Student: The target is a DUF465 domain-containing protein from an Acidimicrobiia bacterium. Its site is a helical surface mixing hydrophobic and charged side chains.

The target sequence is: MGRREQQLLAINDRLAGISEDERLLAEELSFHRSLADDAARDAAVYDDPIERENAAMTAGDVRRAERRLGKLADKRQKLETKRARLLEKLV

The starting binder, a nanobody numbered sequentially along its chain, is: EVQLVESGGGLVQPGRSLTLSCAASGFTISRYYMGWYRQAPGKQRELVAAIYGGRTGYADSVKGRFTISRDNAKNSIYLQMNSLRPEDTALYYCAAPSWEEPVYYWGQGTQVTVSS

In silico complex, binder last:
């Protein structure tokens, strides 16, 4: 097996791993969004510093999960670009 | 170094119960989203149950039968599995968030087999 073919297999394995991670992280993000929605509703209903702090913390968890998904999307794009360049060389 | 060690798997008859344990080291579990996942042969790994803060979530297929819990003093999470069915047969993993690829730390898993 040639070096270029080995690189393509490795990229495809990494892309498959990223796809699994994206699916699992989307489930985690949904969990965080549900918590943040509940916390925001409670903070709006109850004038209580504890409820306001919980709403801020859970909103932060959503933003962190969204950033993690964004990093995966960036890595996918870089790998897809590299794969396209390698495939052009095989034509 | 982050480590996750699952235990408690085994061979059981349908309708019976098992408790899985996951001992964590290298971080404080109470600060993170933690989950139990399972993978049957030929299938994708799927979320079974998750815990974060005072909240829990479950896959529809296990609601009412499985309970996730956390013991902060032992830095461990548990999965109580009641009314086990053959379709619950899988390798069960616990997982914690990571900042690198892959985006979760995984244990090596513990096998649960539900069979007559």
């Amino acid at each position: 097996m040639g070096r270029r073919e080995q690189q393509l297999l490795a990229i495809n394995d990494r892309l498959a791993g990223i796809s699994e991670d994206e699916r699992l992280l989307a489930e985690e993000l949904s969990f965080h969004r549900s918590l943040a929605d509940d916390a925001a509703r409670d903070a709006a209903v109850y004038d209580d510093p504890i409820e306001r702090e919980n709403a801020a913390m859970t909103a932060g968890d959503v933003r962190r999960a969204e950033r993690r998904l964004g990093k995966l999307a960036d890595k996918r794009q870089k790998l897809e670009t590299k794969r396209a360049r390698l495939l052009e060389k095989l034509v | 170094e982050v480590q996750l060690v699952e235990s408690g798997g085994g061979l059981v008859q349908p309708g019976r119960s098992l408790t899985l344990s996951c001992a964590a080291s290298g971080f404080t579990i109470s600060r993170y989203y933690m989950g139990w996942y399972r993978q049957a042969p030929g299938k994708q790994r799927e979320l079974v149950a998750a815990i974060y803060g005072g909240r829990t979530g479950y896959a529809d297929s296990v609601k009412g039968r499985f309970t996730i819990s956390r013991d902060n003093a032992k830095n461990s999470i548990y999965l109580q599995m009641n009314s086990l069915r053959p379709e619950d047969t899988a390798l069960y993993y616990c997982a914690a968030p990571s900042w690198e690829e892959p985006v979760y730390y995984w244990g090596q898993g513990t096998q649960v087999t539900v069979s007559s």

Tutor: All structures and binding outcomes here are computational estimates, with nothing measured. The residues being replaced belong to the binder, and the partners they touch belong to the target.

Student: A50 touches target F31, V103 meets D21, R68 and L72, and Y104 hydrogen-bonds to L24 and E28. What do A50I, V103T and Y104W do?

Tutor: The modelled interaction gets much weaker. W104 keeps the E28 bond, but the binder shifts, and its Y33 and Y52 leave target F31. Added bulk may be responsible.

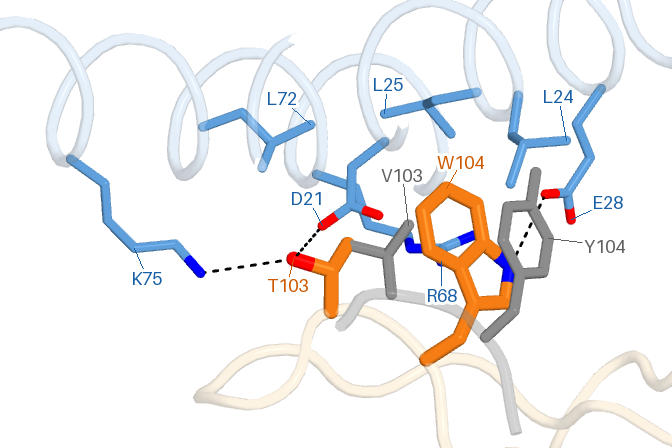
Y104W and V103T near target D21, L24 and E28, with old side chains gray, new ones orange and target residues blue. Only one of the repeated predictions is pictured each time, with dashes for its possible hydrogen bonds; only those that persist from model to model count as bonds in the text.

Student: And R55Q, T56Y and Y104K? R55 pairs with target D38, T56 grazes F31, and Y104 holds L24 and E28.

Tutor: They are predicted to be very damaging. No reliable binding arrangement emerges, so contacts cannot explain why.

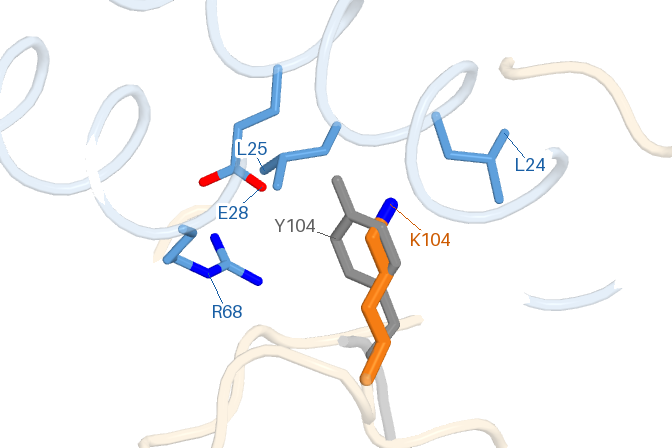
Y104K laid onto the earlier pose, beside target L24 and E28.

Student: Y52 touches target F31, H32 and D61, S98's backbone bonds to R68, and E101 pairs with K75. What about Y52V, S98Q and E101W?

Tutor: This mutant is expected to enhance affinity and becomes the current lead. V52 retains F31 and H32, while Q98 only brushes R68. W101 spreads across G17, I18, D21, L72 and K75, hydrogen-bonding to D21. Its broad ring plausibly buries more surface, though its contribution isn't isolated.

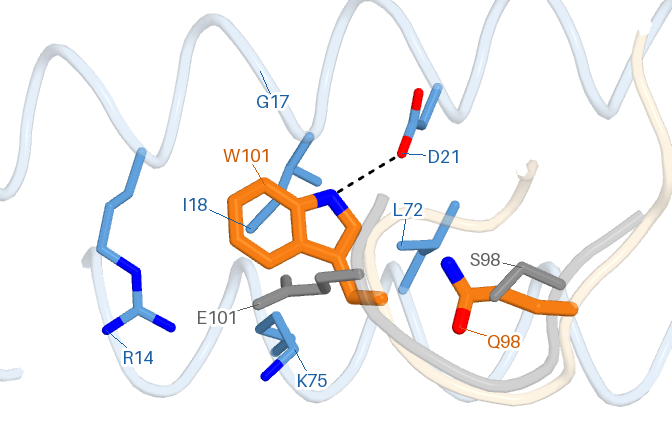
E101W and S98Q, with target I18, D21, L72 and K75.

Student: How about V52R, R55Y and P102D? V52 meets target F31 and H32, R55 now rests on L35, and P102 skims D21.

Tutor: The modelled interaction gets weaker. Y55 bonds to D42 and D102 pairs with K71, but the pose moves. R52 reaches D61 beside the target's positive R64, where repulsion may offset those gains.

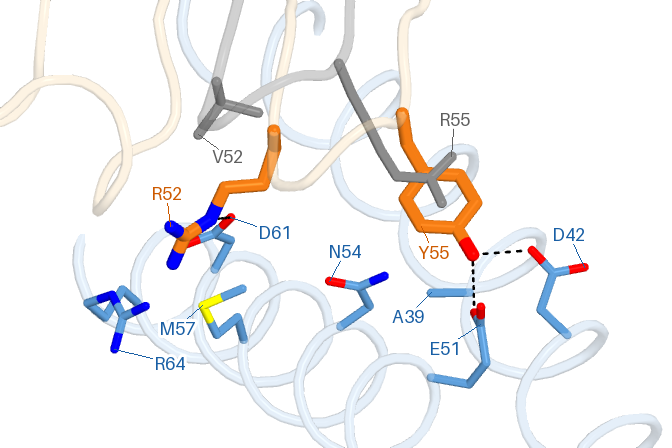
R55Y and V52R near target D42, D61 and R64.

Student: Suppose those three positions change along with Y104, the partner of target L24 and E28: V52I, R55E, P102V and Y104F?

Tutor: Affinity is expected to fall sharply. F104 lies against L24 and L25 but lacks the hydroxyl for hydrogen bonding, I52 misses H32, and binder R31 loses its salt bridge to D61. These losses probably add up.

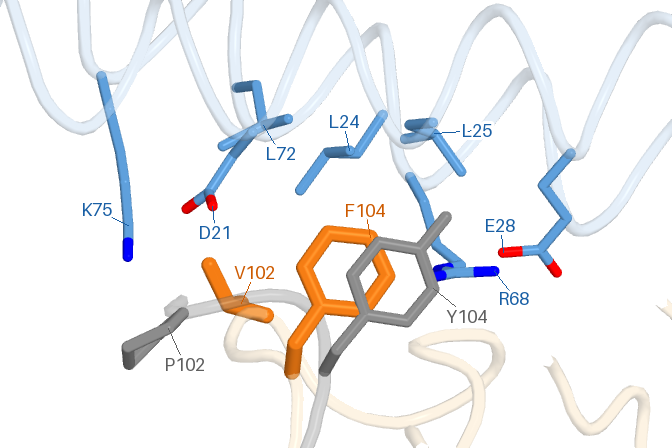
Y104F and P102V beside target L24, L25 and E28.

Student: Y33 in CDR1 sits against target E28, F31 and H32, and T56 grazes F31. What if Y33D and T56V accompany V52I and Y104F?

Tutor: That is predicted to be damaging. I52 adds L35, but D33 gives up the ring's contacts and puts a negative charge near the target's E28, a likely mismatch.

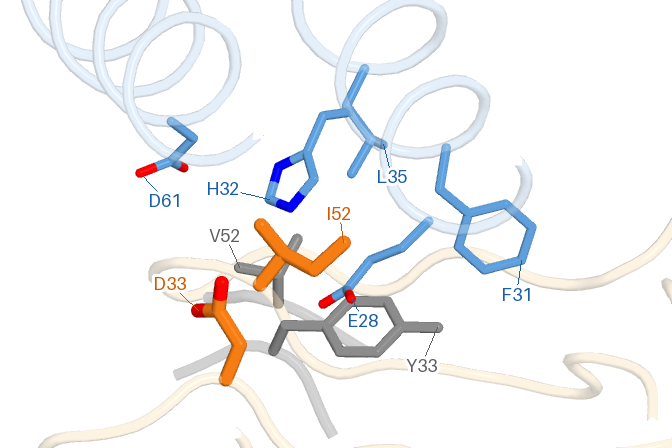
V52I and Y33D with target E28, F31, H32 and L35.

Student: What about Y33F at that same patch, with P102D replacing the proline near target D21?

Tutor: The modelled interaction gets far weaker. F33 keeps the tyrosine's neighbours, D102 hardly reaches R68 and K71, and binder R31 loses D61. These modest changes don't readily explain so large a drop.

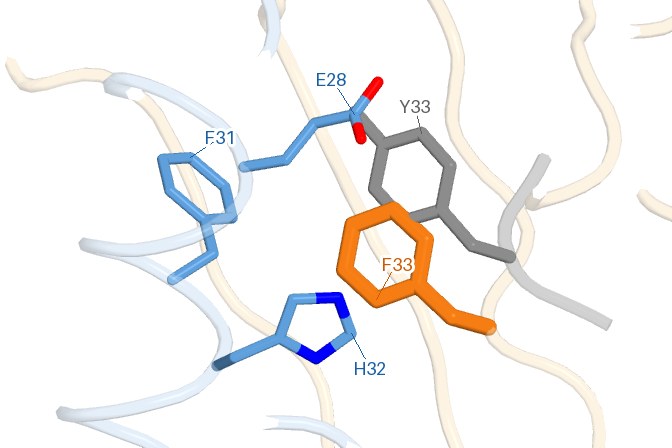
Y33F beside target E28, F31 and H32.

Student: V103 touches target L72 and makes backbone bonds to D21 and R68. How does V103W fare with R55F, by L35, and P102K, by D21?

Tutor: It is expected to reduce affinity greatly. W103 adds K71 and F55 adds N54 and T58, but binder W99 and W101 lose contacts. Another large ring may crowd CDR3.

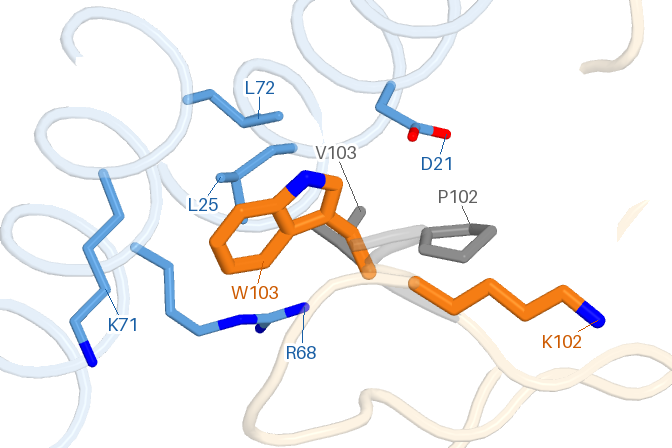
V103W and P102K near target D21, R68, K71 and L72.

Student: Binder R31 touches target M57 and pairs with D61, P97 brushes R68, and Y104 bonds to E28. What follows from R31F, P97L and Y104K?

Tutor: Severe damage is predicted, with no dependable placement of the binder. Both mutants carrying Y104K behave this way, which casts suspicion on the lysine without isolating it.

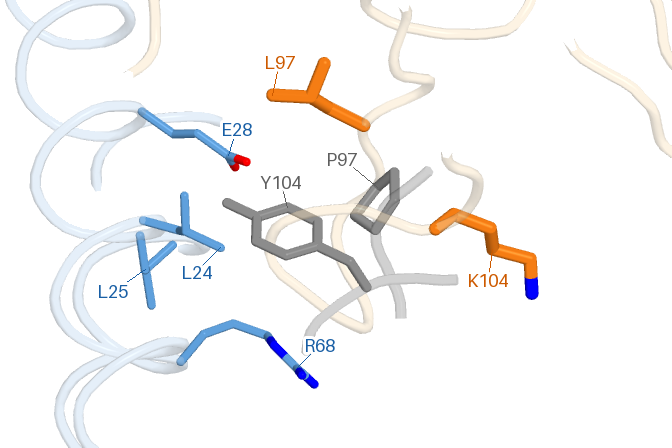
Y104K and P97L with target L24, E28 and R68.

Student: Take Y33R, T56Y, V103E and Y104R. The first two positions adjoin target F31, and the others meet D21 and E28 respectively.

Tutor: The modelled interaction gets much weaker. R33 pairs with D61 and R104 with E28, but the binder moves and E103 loses the valine's contacts. New salt bridges apparently cannot repay the disrupted fit, particularly with R33 near target R64.

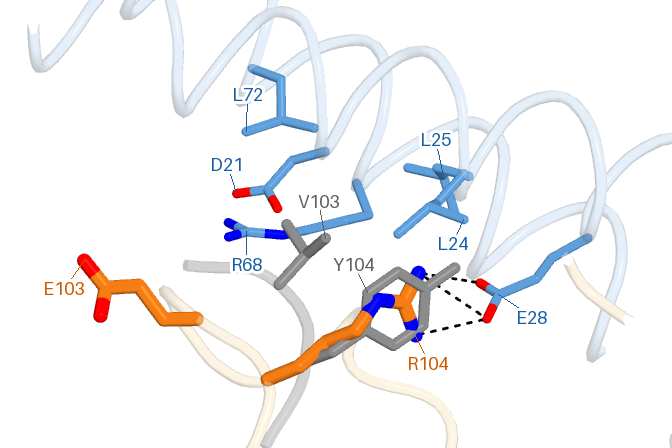
Y104R and V103E beside target D21, L24, E28 and R68.

Student: In CDR2, A50 and V52 touch target F31, and R55 touches L35. What do A50V, V52Q and R55I give?

Tutor: A large predicted loss of affinity. Q52 turns to M57 and D61 in a shifted pose, and binder Y33 also leaves F31. Poorer coverage of that hydrophobic ring may contribute.

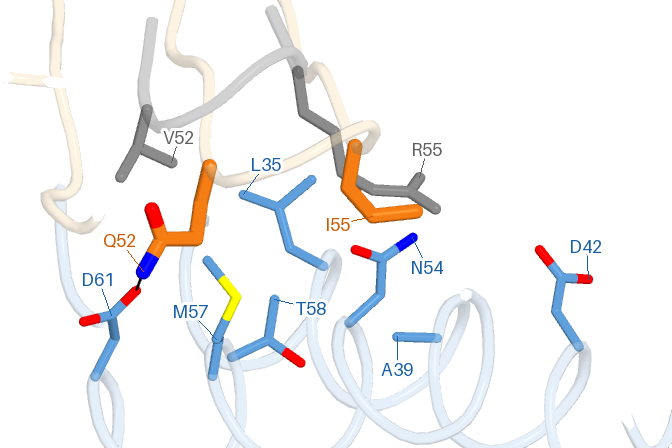
R55I and V52Q near target L35, N54, M57 and D61.

Student: And I51L, V52L, P97Q and Q98E? I51 grazes target F31, V52 meets F31 and H32, and P97 and Q98 skim R68.

Tutor: They are predicted to be highly damaging. L52 adds L35 and Q97 bonds to R68, yet the binder repositions and its R31 loses D61. Removing proline might loosen CDR3, but the contacts give no clear cause.

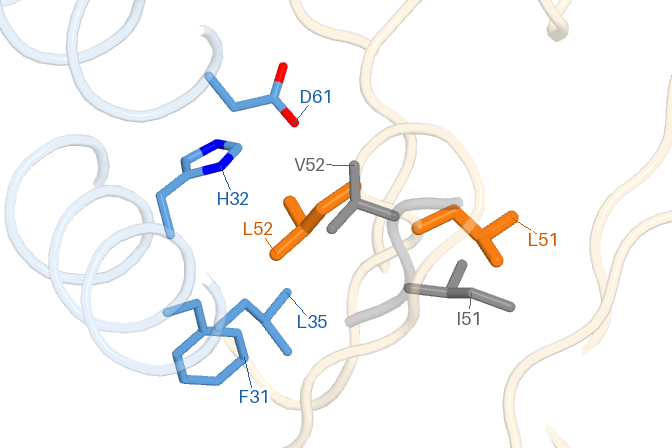
V52L and I51L with target F31, H32 and L35.

Student: What about Y33F, R55Y, V103S and Y104N? Y33 covers target E28, F31 and H32, R55 meets L35, and V103 and Y104 hold the region around D21 and L24.

Tutor: The modelled interaction gets stronger, making this the current lead. In a shifted pose, F33 covers F31, H32 and L35. Y55 lies along L35, D38, A39 and N54 and hydrogen-bonds to D42 and E51, while S103 and N104 make no lasting contact. Tyrosine's ring and hydroxyl seem to suit that partly acidic patch, although R55Y and Y33F each appeared in losing mutants, so context matters.

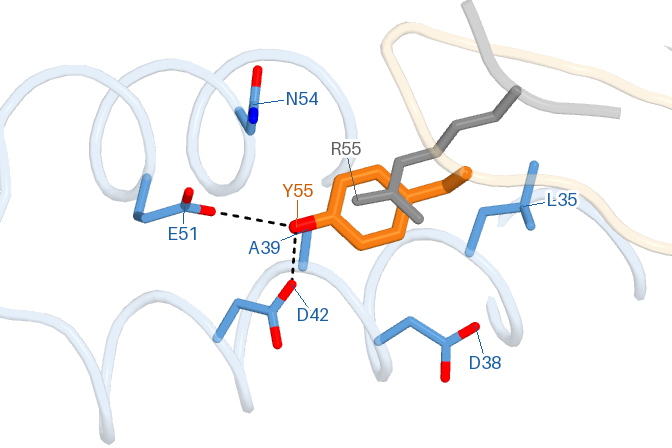
R55Y among target L35, D38, A39, D42, E51 and N54.

Student: Binder R31 now pairs with target E53, Y55 bonds to D42 and E51, and W99 touches R64. How do R31Y, Y55W and W99D fare?

Tutor: They are expected to reduce affinity substantially. Binder Y31 and D99 find no stable partners. W55 touches L35, N54 and T58 but loses the tyrosine's hydrogen bonds, so each replacement could contribute.

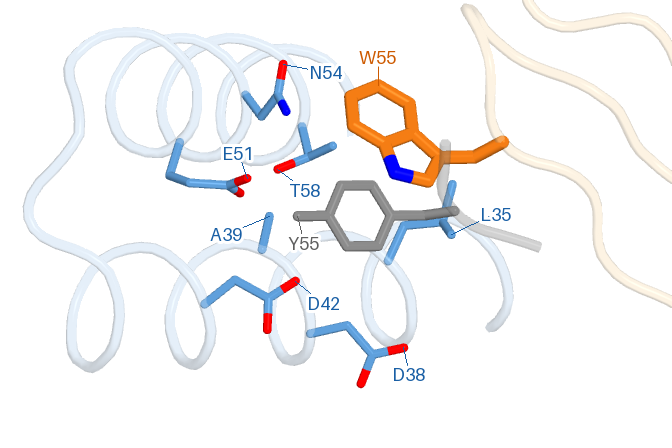
Y55W near target L35, D42, E51, N54 and T58.

Student: F33 covers target F31, H32 and L35, T56 and G57 brush L35, and Q98 grazes D61 and R68. What of F33N, T56L, G57Y and Q98E?

Tutor: This mutant is predicted to be very damaging and yields no trustworthy complex. Losing the ring or crowding the glycine position could matter, but that is conjecture.

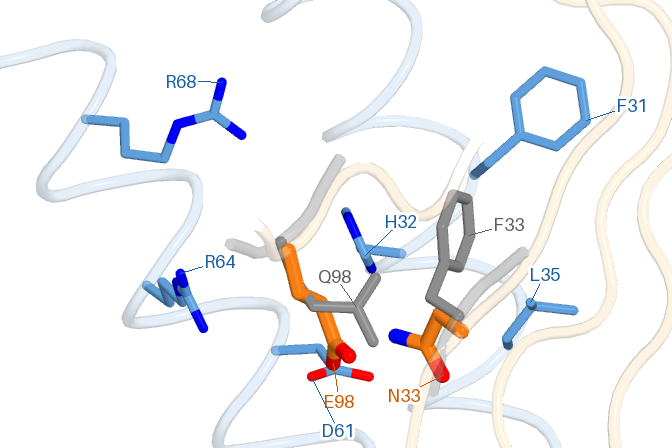
F33N and Q98E laid onto the earlier pose, with target F31, H32, L35 and R68.

Student: Consider R31N, A50Y and P97H. Binder R31 pairs with target E53, A50 touches F31, and P97 contacts E28 and R68.

Tutor: The modelled interaction weakens greatly. Binder N31 loses the salt bridge, and H97 bonds to R68. Y50 reaches F31 and L35 while binder F33 loses both, suggesting that the rings compete for space.

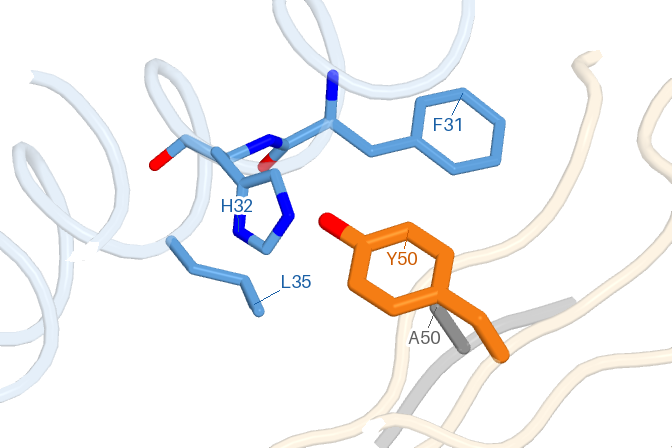
A50Y beside target F31, H32 and L35.

Student: Neither G54 nor P102 has a consistent target partner in the current lead. What happens with G54K and P102D?

Tutor: The pair is predicted to be advantageous and is carried into the current lead. K54 forms salt bridges with D42 and E51, while D102 touches R68 and pairs with K71. Binder W99 gains D61 and R68, and N104 bonds to E28. Matching charges at both ends of the site probably helps, though P102D also appeared in two losing mutants of an earlier lead.

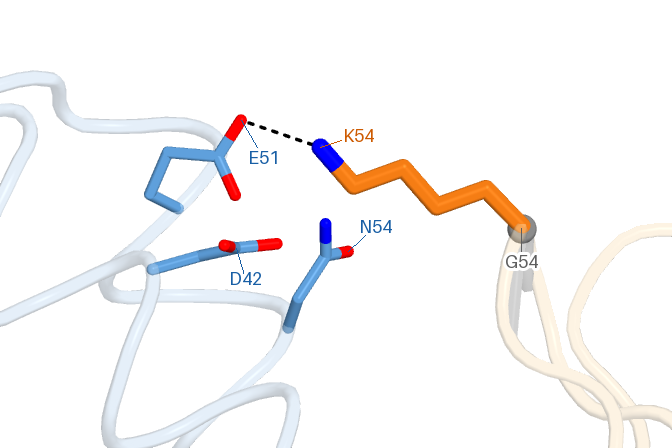
G54K with target D42, E51 and N54.

Student: What about F33M and P97D? F33 sits on target F31, H32 and L35, and P97 now just skims R68.

Tutor: They are expected to reduce affinity. M33 keeps the same neighbours. D97 bonds to H32 but approaches the negative E28, and binder R31 loses E53. Charge repulsion is a plausible cause.

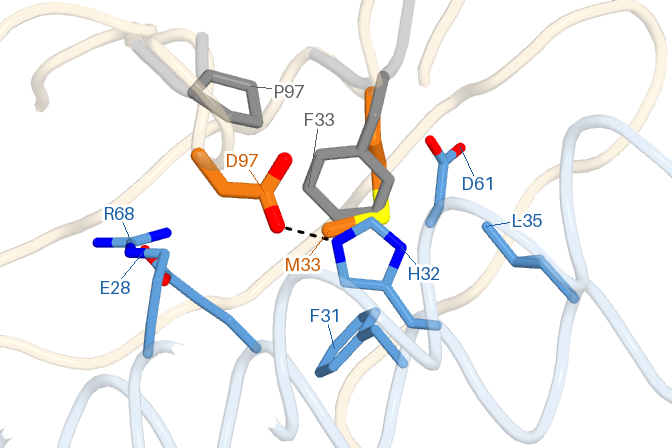
F33M and P97D near target E28, F31, H32 and R68.

Student: Binder R31 meets target E53 and M57, F33 covers the F31 patch, W99 spans H32, D61, R64, A65 and R68, and S103 grazes R68. How do R31H, F33Y, W99Q and S103E do?

Tutor: The modelled interaction gets weaker. Binder H31 keeps only M57, Y33 keeps only H32, Q99 disengages, and E103 gains nothing. Lost packing and the missing salt bridge probably share the blame.

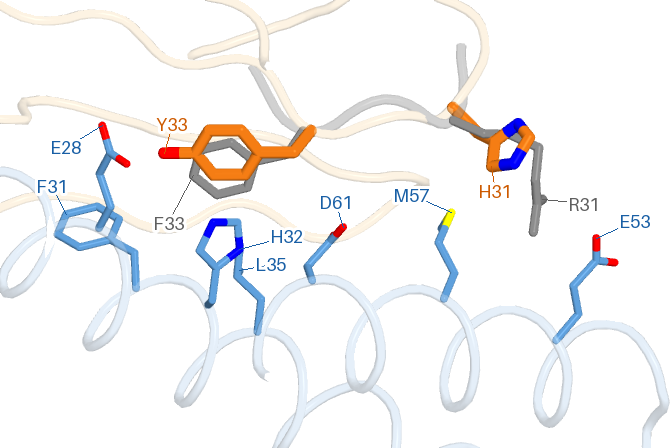
F33Y and R31H with target F31, H32, E53 and M57.

Student: Which design comes out best overall?

Tutor: The one combining Y52V, S98Q and E101W, then Y33F, R55Y, V103S and Y104N, then G54K and P102D. Its modelled interaction is far stronger than the starting nanobody's, and the interface is confidently predicted.

Its sequence is: EVQLVESGGGLVQPGRSLTLSCAASGFTISRYFMGWYRQAPGKQRELVAAIVGKYTGYADSVKGRFTISRDNAKNSIYLQMNSLRPEDTALYYCAAPQWEWDSNYWGQGTQVTVSS

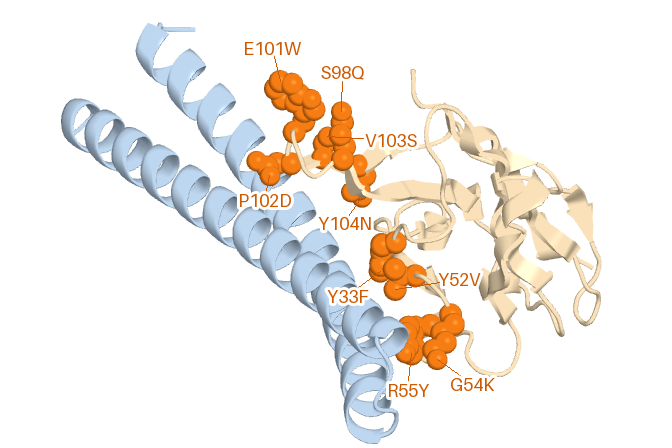
The final complex, with the target pale blue, the binder pale orange and side chains that differ from the start as orange spheres.

Student: So what does this target want from a binder?

Tutor: The predictions favor hydrophobic cover over target F31, H32 and L35, supplied by an aromatic F33 beside compact A50 and V52. Binder Y55 offers a ring and a hydroxyl toward D42 and E51, and W99 lays a broad ring against the stretch from D61 to R68. Framework Y37, Q44, L47 and W106 hold the region from target E20 to E28.

Around that centre, they favor complementary charges: binder R31 facing E53, K54 facing D42 and E51, and D102 facing K71. They disfavor acids at binder positions 33 and 97 near target E28, extra bulk at 50, lysine at 104, and removal of the rings at 33 and 99. Since the replacements came in groups, these preferences are inferences, and a side chain's value can change with its neighbours and the pose.